The target is an MmcQ/YjbR family DNA-binding protein from Actinomycetes.

Target sequence: MTPEQVREFALAMPEAVEQETWGHPTFRVRDRIFASTSADGVVAIIRASKEDQAELMAADPETYDPADYFGRYGWVRAQLASADPDEIRELVVEGWRRAAPKRLVARYDGTPARTPGR

Starting minibinder sequence: QLEELFRNGALAWAASGVLYELDASGGAEEVFDRLEEIVEDEERAEELAAFLELVLEDDEDSEESRRKARRYRRALRRFRRRLRRRR

All structures and binding effects described here are inferred by computation, not observed in experiments.

## Mutant 1: Phe6Met and Leu19Ile

With Phe6Met and Leu19Ile, the binder is predicted to fall far short of the starting design. Originally, Phe6 in the binder's first helix rests against target Trp22, while Leu19 in the second helix nestles among target Tyr69, Phe70 and Tyr73. The mutant cannot be placed reliably on the target. Both swaps stay hydrophobic, but methionine lacks a flat ring and isoleucine branches closer to the backbone, so either could spoil the fit. The starting design remains the best design so far.

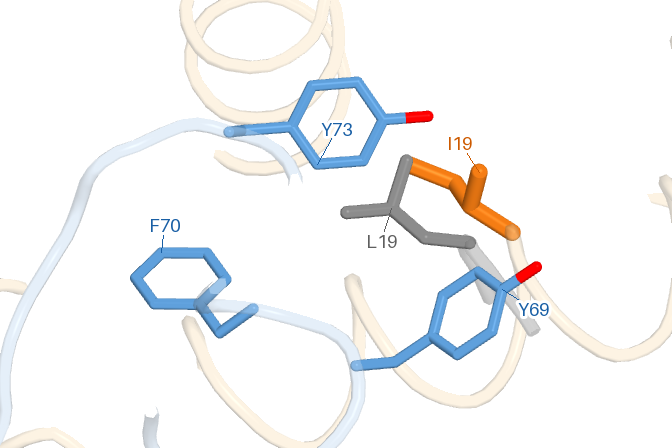
Leu19Ile, laid onto the earlier design's pose, with the old side chain in gray, the new one in orange, and target Tyr69, Phe70 and Tyr73 in blue. Here and below, any dashes link polar atoms that lie close in one sampled model; the discussion ignores those that don't recur across predictions.

## Mutant 2: Trp13Asp and Leu19Tyr

Predicted engagement of the target wanes sharply with Trp13Asp and Leu19Tyr. Binder Trp13 only grazes target Asp68 and Arg77, and an aspartate here might repel Asp68. Tyrosine may also be too bulky for the place Leu19 occupies among the target's rings. No dependable complex emerges, so these ideas stay untested, and the pair is dropped.

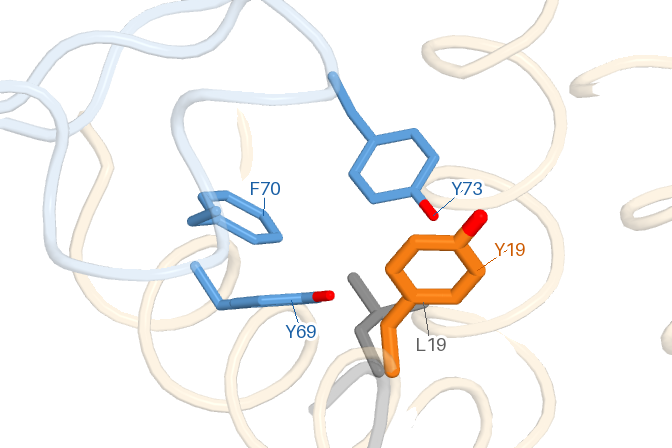
Leu19Tyr, superimposed on the earlier design's pose, with target Tyr69, Phe70 and Tyr73.

## Mutant 3: Ala14Ser and Glu47Asp

Ala14Ser and Glu47Asp together are expected to make the design bind far worse. Binder Ala14, in the second helix, touches target Trp22, and Glu47, in the fourth, lies against target Thr21. The mutant's position on the target is uncertain. Serine adds polarity beside a ring, aspartate shortens the reach, and both favor helices less than the residues they replace. Any of these could contribute, and neither mutation is kept.

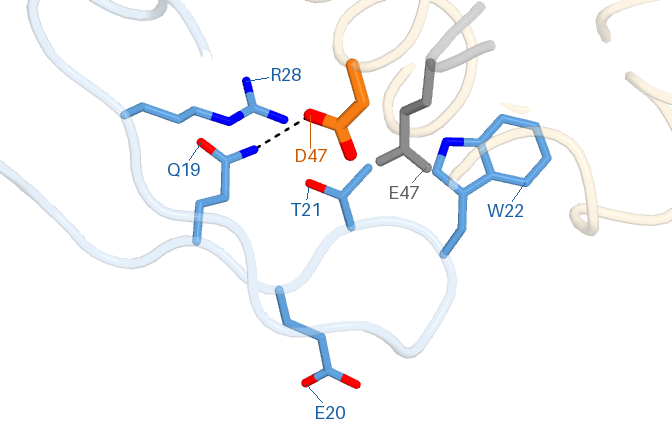
Glu47Asp with nearby target residues, including Thr21 and Trp22.

## Mutant 4: Ser65Glu

According to the model, Ser65Glu probably leaves affinity about the same. Ser65, in the binder's fifth helix, has no consistent contact with the target, whereas glutamate forms a salt bridge with target Arg72. Exposed charge pairs often gain little because water already solvates both partners, which may be the case here. The starting design stays in place.

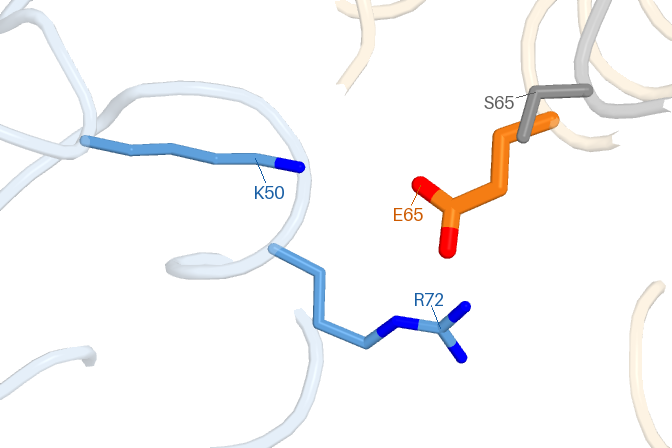
Ser65Glu with target Lys50 and Arg72.

## Mutant 5: Leu48Thr

With Leu48Thr, the modeled association seems to deteriorate greatly. Leu48, in the fourth helix, joins binder Phe6, Leu11 and Ala14 around target Trp22. With threonine there, no convincing bound arrangement appears. The shorter, more polar side chain probably leaves a gap in the hydrophobic pocket that holds the tryptophan. Leucine stays.

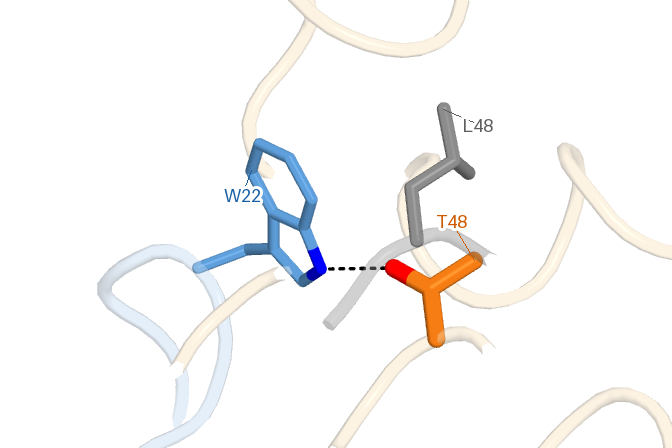
Leu48Thr beside target Trp22.

## Mutant 6: Ala10Lys

Modeling suggests that Ala10Lys loosens binding relative to the best design so far. Ala10 sits in the loop before the binder's second helix and just brushes target Trp22 and His24. The lysine mutant has no trustworthy placement, so the cause is unclear, though a long, charged side chain may be hard to accommodate at the pocket's rim. The mutation is set aside.

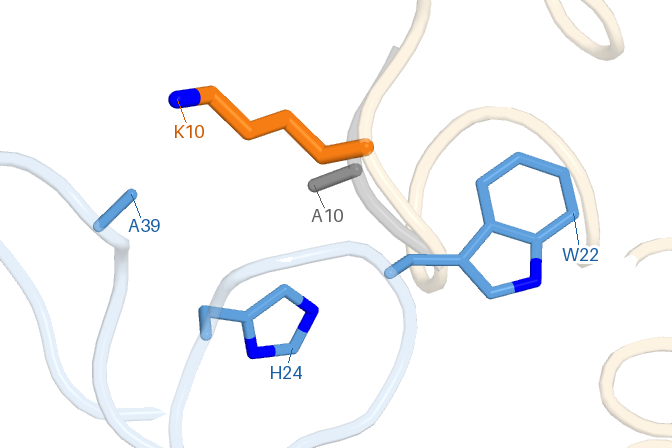
Ala10Lys with target Trp22, His24 and Ala39.

## Mutant 7: Ser16Phe

The Ser16Phe binder is predicted to underperform the best design so far by a wide margin. Ser16, in the second helix, hydrogen-bonds to the backbone of target Tyr69. Phenylalanine has no hydroxyl to make that bond, and its ring probably needs more room than such a close approach allows. The model finds no clear way to dock the mutant, and serine is retained.

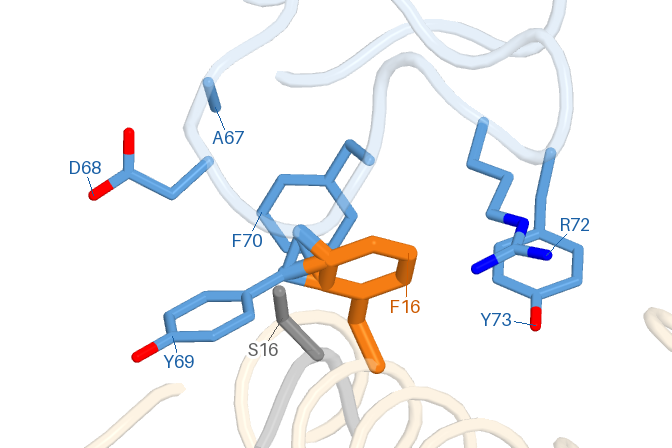
Ser16Phe with target residues including Asp68, Tyr69 and Phe70.

## Mutant 8: Leu11Ser and Glu60Asp

Computed engagement of the target falls steeply with Leu11Ser and Glu60Asp. Binder Leu11, in the second helix, presses against target Trp22, and Glu60, in a loop, forms a salt bridge with target Lys50. The mutant's contacts cannot be assigned with confidence. Losing hydrophobic cover on Trp22 would echo Leu48Thr, but the shorter aspartate might also strain the salt bridge. Neither mutation goes forward.

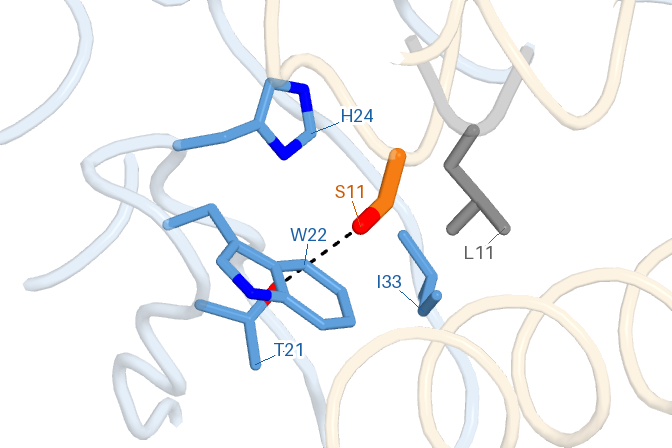
Leu11Ser with target Thr21, Trp22, His24 and Ile33.

## Mutant 9: Trp13Thr and Asp59Ala

Trp13Thr and Asp59Ala are predicted to make the design bind better. In the second helix, Thr13 still skims target Asp68 but loses tryptophan's faint contact with target Arg77. In the loop after the fourth helix, Asp59 has no stable partner on the target, whereas Ala59 settles against Tyr73. Elsewhere, binder Ser16 gains packing with target Tyr69, binder Leu54 with target Arg47, and binder Asp58 with target Tyr73.

Removing a charge may let the loop approach the tyrosine ring, although the benefit cannot be assigned to either mutation alone. Both are carried forward in the new best design so far.

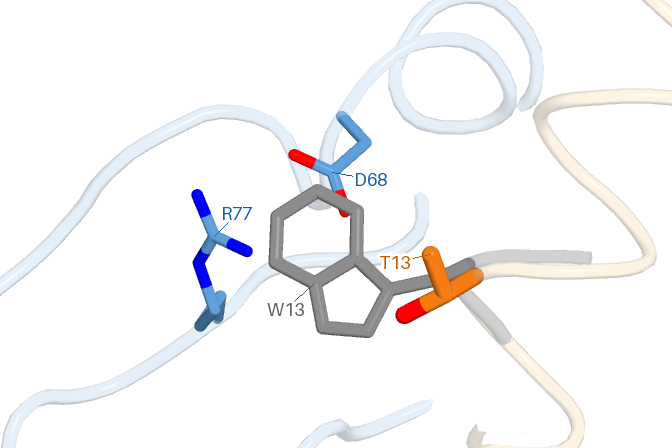
Trp13Thr with target Asp68 and Arg77.

## Mutant 10: Ala12Val

Per the model, Ala12Val probably lowers affinity. In the best design so far, Ala12 in the second helix contacts target Phe70. Valine also reaches target Ile45, and binder Ala15 picks up Phe70. However, binder Leu54 loses target Arg47 and Trp75, and binder Val55 also loses Trp75. Extra bulk under one helix may lift its neighbor, so a local gain can carry a cost elsewhere. Alanine is kept.

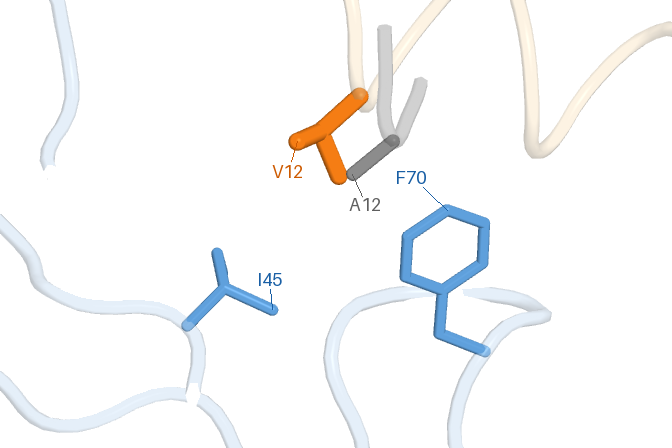
Ala12Val with target Ile45 and Phe70.

## Mutant 11: Tyr20Val and Arg44Phe

With Tyr20Val and Arg44Phe, the predicted association appears much weaker. Binder Tyr20, in the second helix, leans on target Tyr69. Arg44, in the fourth, lies along target Trp22 and shares a backbone hydrogen bond with it. Valine may be too short to replace the tyrosine, and a rigid phenyl ring may not follow arginine's path. The mutant yields no reliable complex and the effects cannot be separated, so both mutations are discarded.

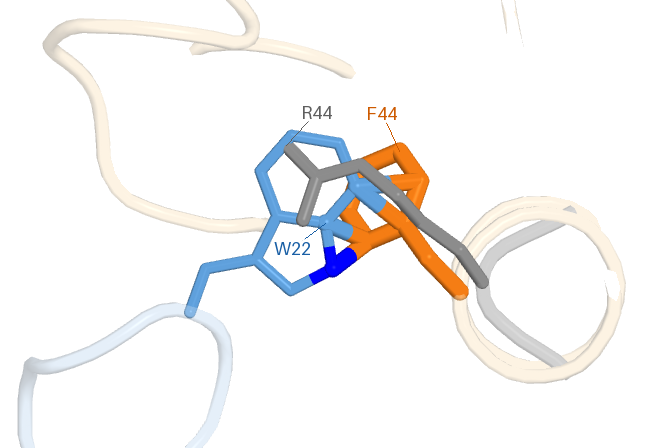
Arg44Phe beside target Trp22.

## Mutant 12: Ser16Asp

The calculation suggests that Ser16Asp greatly loosens binding. In the best design so far, binder Ser16 hydrogen-bonds to the backbone of target Tyr69 and Phe70, whereas the mutant has no well-defined binding mode. Aspartate is fairly small, so bulk is unlikely to be the whole story. Its carboxylate cannot donate a hydrogen bond, is costly to bury, and would sit near target Asp68. Serine again stays.

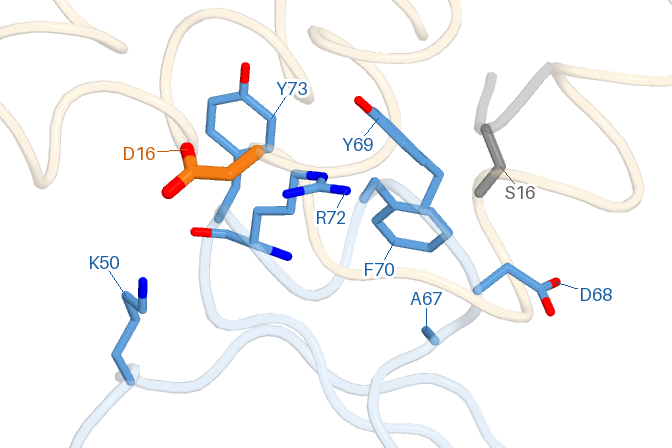
Ser16Asp, overlaid on the earlier design's pose, with target residues including Asp68, Tyr69 and Phe70.

## Mutant 13: Ser65Glu

Assessed now alongside Thr13 and Ala59, Ser65Glu is predicted to outperform the best design so far. Neither serine nor glutamate at this fifth-helix position keeps a persistent contact with the target, so the contacts do not explain the gain. Helix stabilization or longer-range electrostatics might contribute. The same mutation makes a salt bridge without benefit in mutant 4, which suggests that its value depends on the surrounding sequence. This time Glu65 is carried forward.

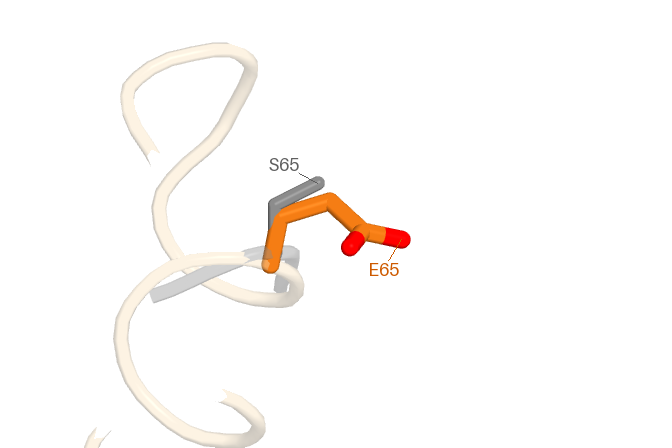
Ser65Glu, with no target residue near enough to be drawn.

## Mutant 14: Leu54Tyr

Modeled engagement of the target weakens with Leu54Tyr. Leu54, in the fourth helix, contacts target Arg32, Ile33, Arg47 and Trp75. Tyrosine keeps these and adds hydrogen bonds to Arg47 and the Ile33 backbone. Binder Leu11 also gains a backbone hydrogen bond with target His24, while binder Ala15 and Phe51 gain packing with target Phe70 and Ile33, respectively.

In exchange, binder Ser16 loses its hydrogen bond to target Tyr69, and salt bridges from binder Glu57 to target Arg47 and binder Asp58 to target Arg98 disappear. The larger ring may shift the binder away from interactions worth more than the new ones. Leucine is retained.

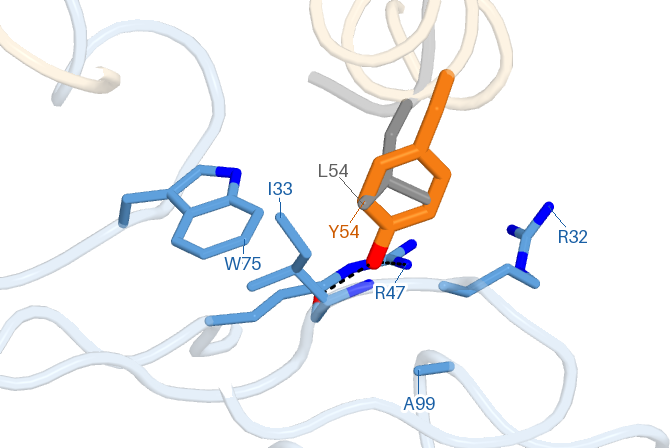
Leu54Tyr with target residues including Arg32, Ile33, Arg47 and Trp75.

## Mutant 15: Ser16Asn and Phe51Lys

Ser16Asn and Phe51Lys are expected to make binding far worse. Asparagine can form hydrogen bonds but may be too long for serine's place against the target backbone. Binder Phe51, in the fourth helix, sits against target Phe70 and Trp75, where lysine would replace an aromatic surface with a charge. Either could explain why the model cannot settle on a complex, and the pair is left behind.

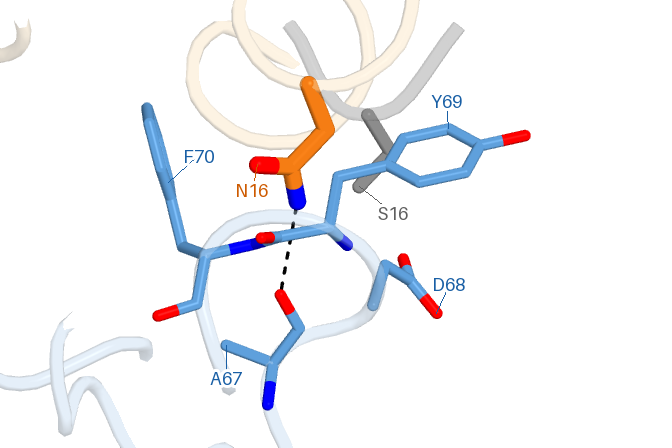
Ser16Asn with target Ala67, Asp68, Tyr69 and Phe70.

## Mutant 16: Ala10Thr

The model indicates that Ala10Thr probably boosts affinity. Like alanine, threonine in this binder loop makes only glancing contact with target Trp22, so the contacts offer no explanation. A compact, branched side chain might steady the loop in a way that the long, flexible lysine of mutant 6 does not. Thr10 is kept.

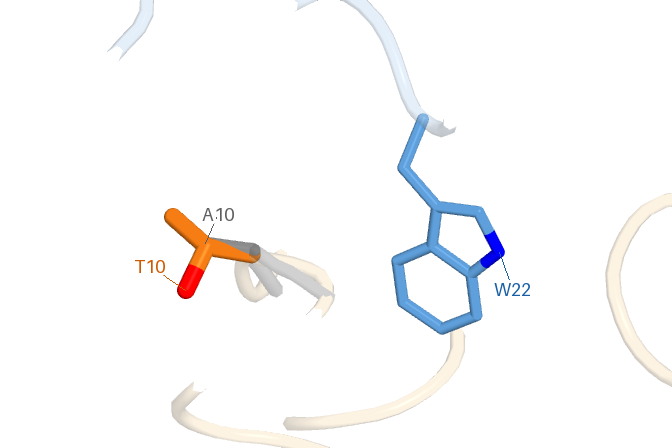
Ala10Thr beside target Trp22.

## The final design

Mutant 16 ranks best overall. It carries Ala10Thr, Trp13Thr, Asp59Ala and Ser65Glu, and is predicted to bind far better than the starting design.

Final sequence: QLEELFRNGTLATAASGVLYELDASGGAEEVFDRLEEIVEDEERAEELAAFLELVLEDAEDSEEERRKARRYRRALRRFRRRLRRRR

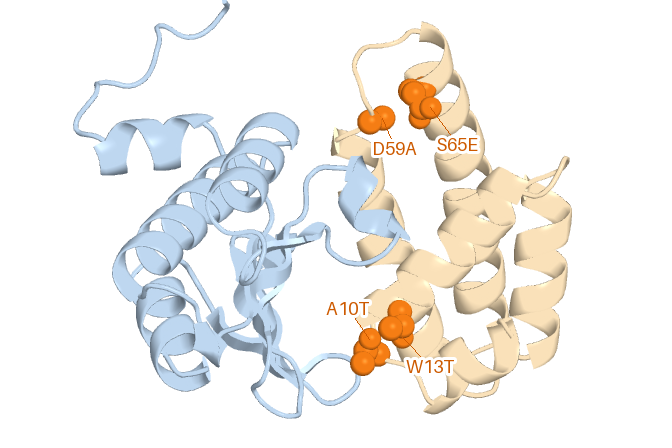
The whole final complex, with the target in pale blue, the binder in pale orange, and side chains that differ from the start as orange spheres.

## What this target wants from a binder

The predictions favor a largely hydrophobic pocket around target Trp22, built from binder Phe6, Leu11, Ala14, Arg44, Glu47 and Leu48. The case for a sizable nonpolar side chain is clearest at position 48, the only one of these mutated alone.

They also favor close packing on target Tyr69, Phe70, Tyr73 and Trp75. Binder Leu19, Tyr20, Phe51, Leu54, Val55 and Leu56 supply nonpolar and aromatic surface, while position 12 does better with alanine than with valine. Position 16 prefers serine, whose small hydroxyl reaches the target backbone. Around this patch, binder Asp23 hydrogen-bonds to target Tyr69, binder Glu57 pairs with target Arg32 and Arg47, and binder Asp58 also pairs with Arg47.

At the binder's edges, the predictions favor Thr10, the combination of Thr13 and Ala59, and Glu65 once that combination is present. They disfavor lysine at 10, bulk or negative charge at 16, a short polar residue at 48, and the larger side chains tried at 12 and 54, even though those add contacts locally.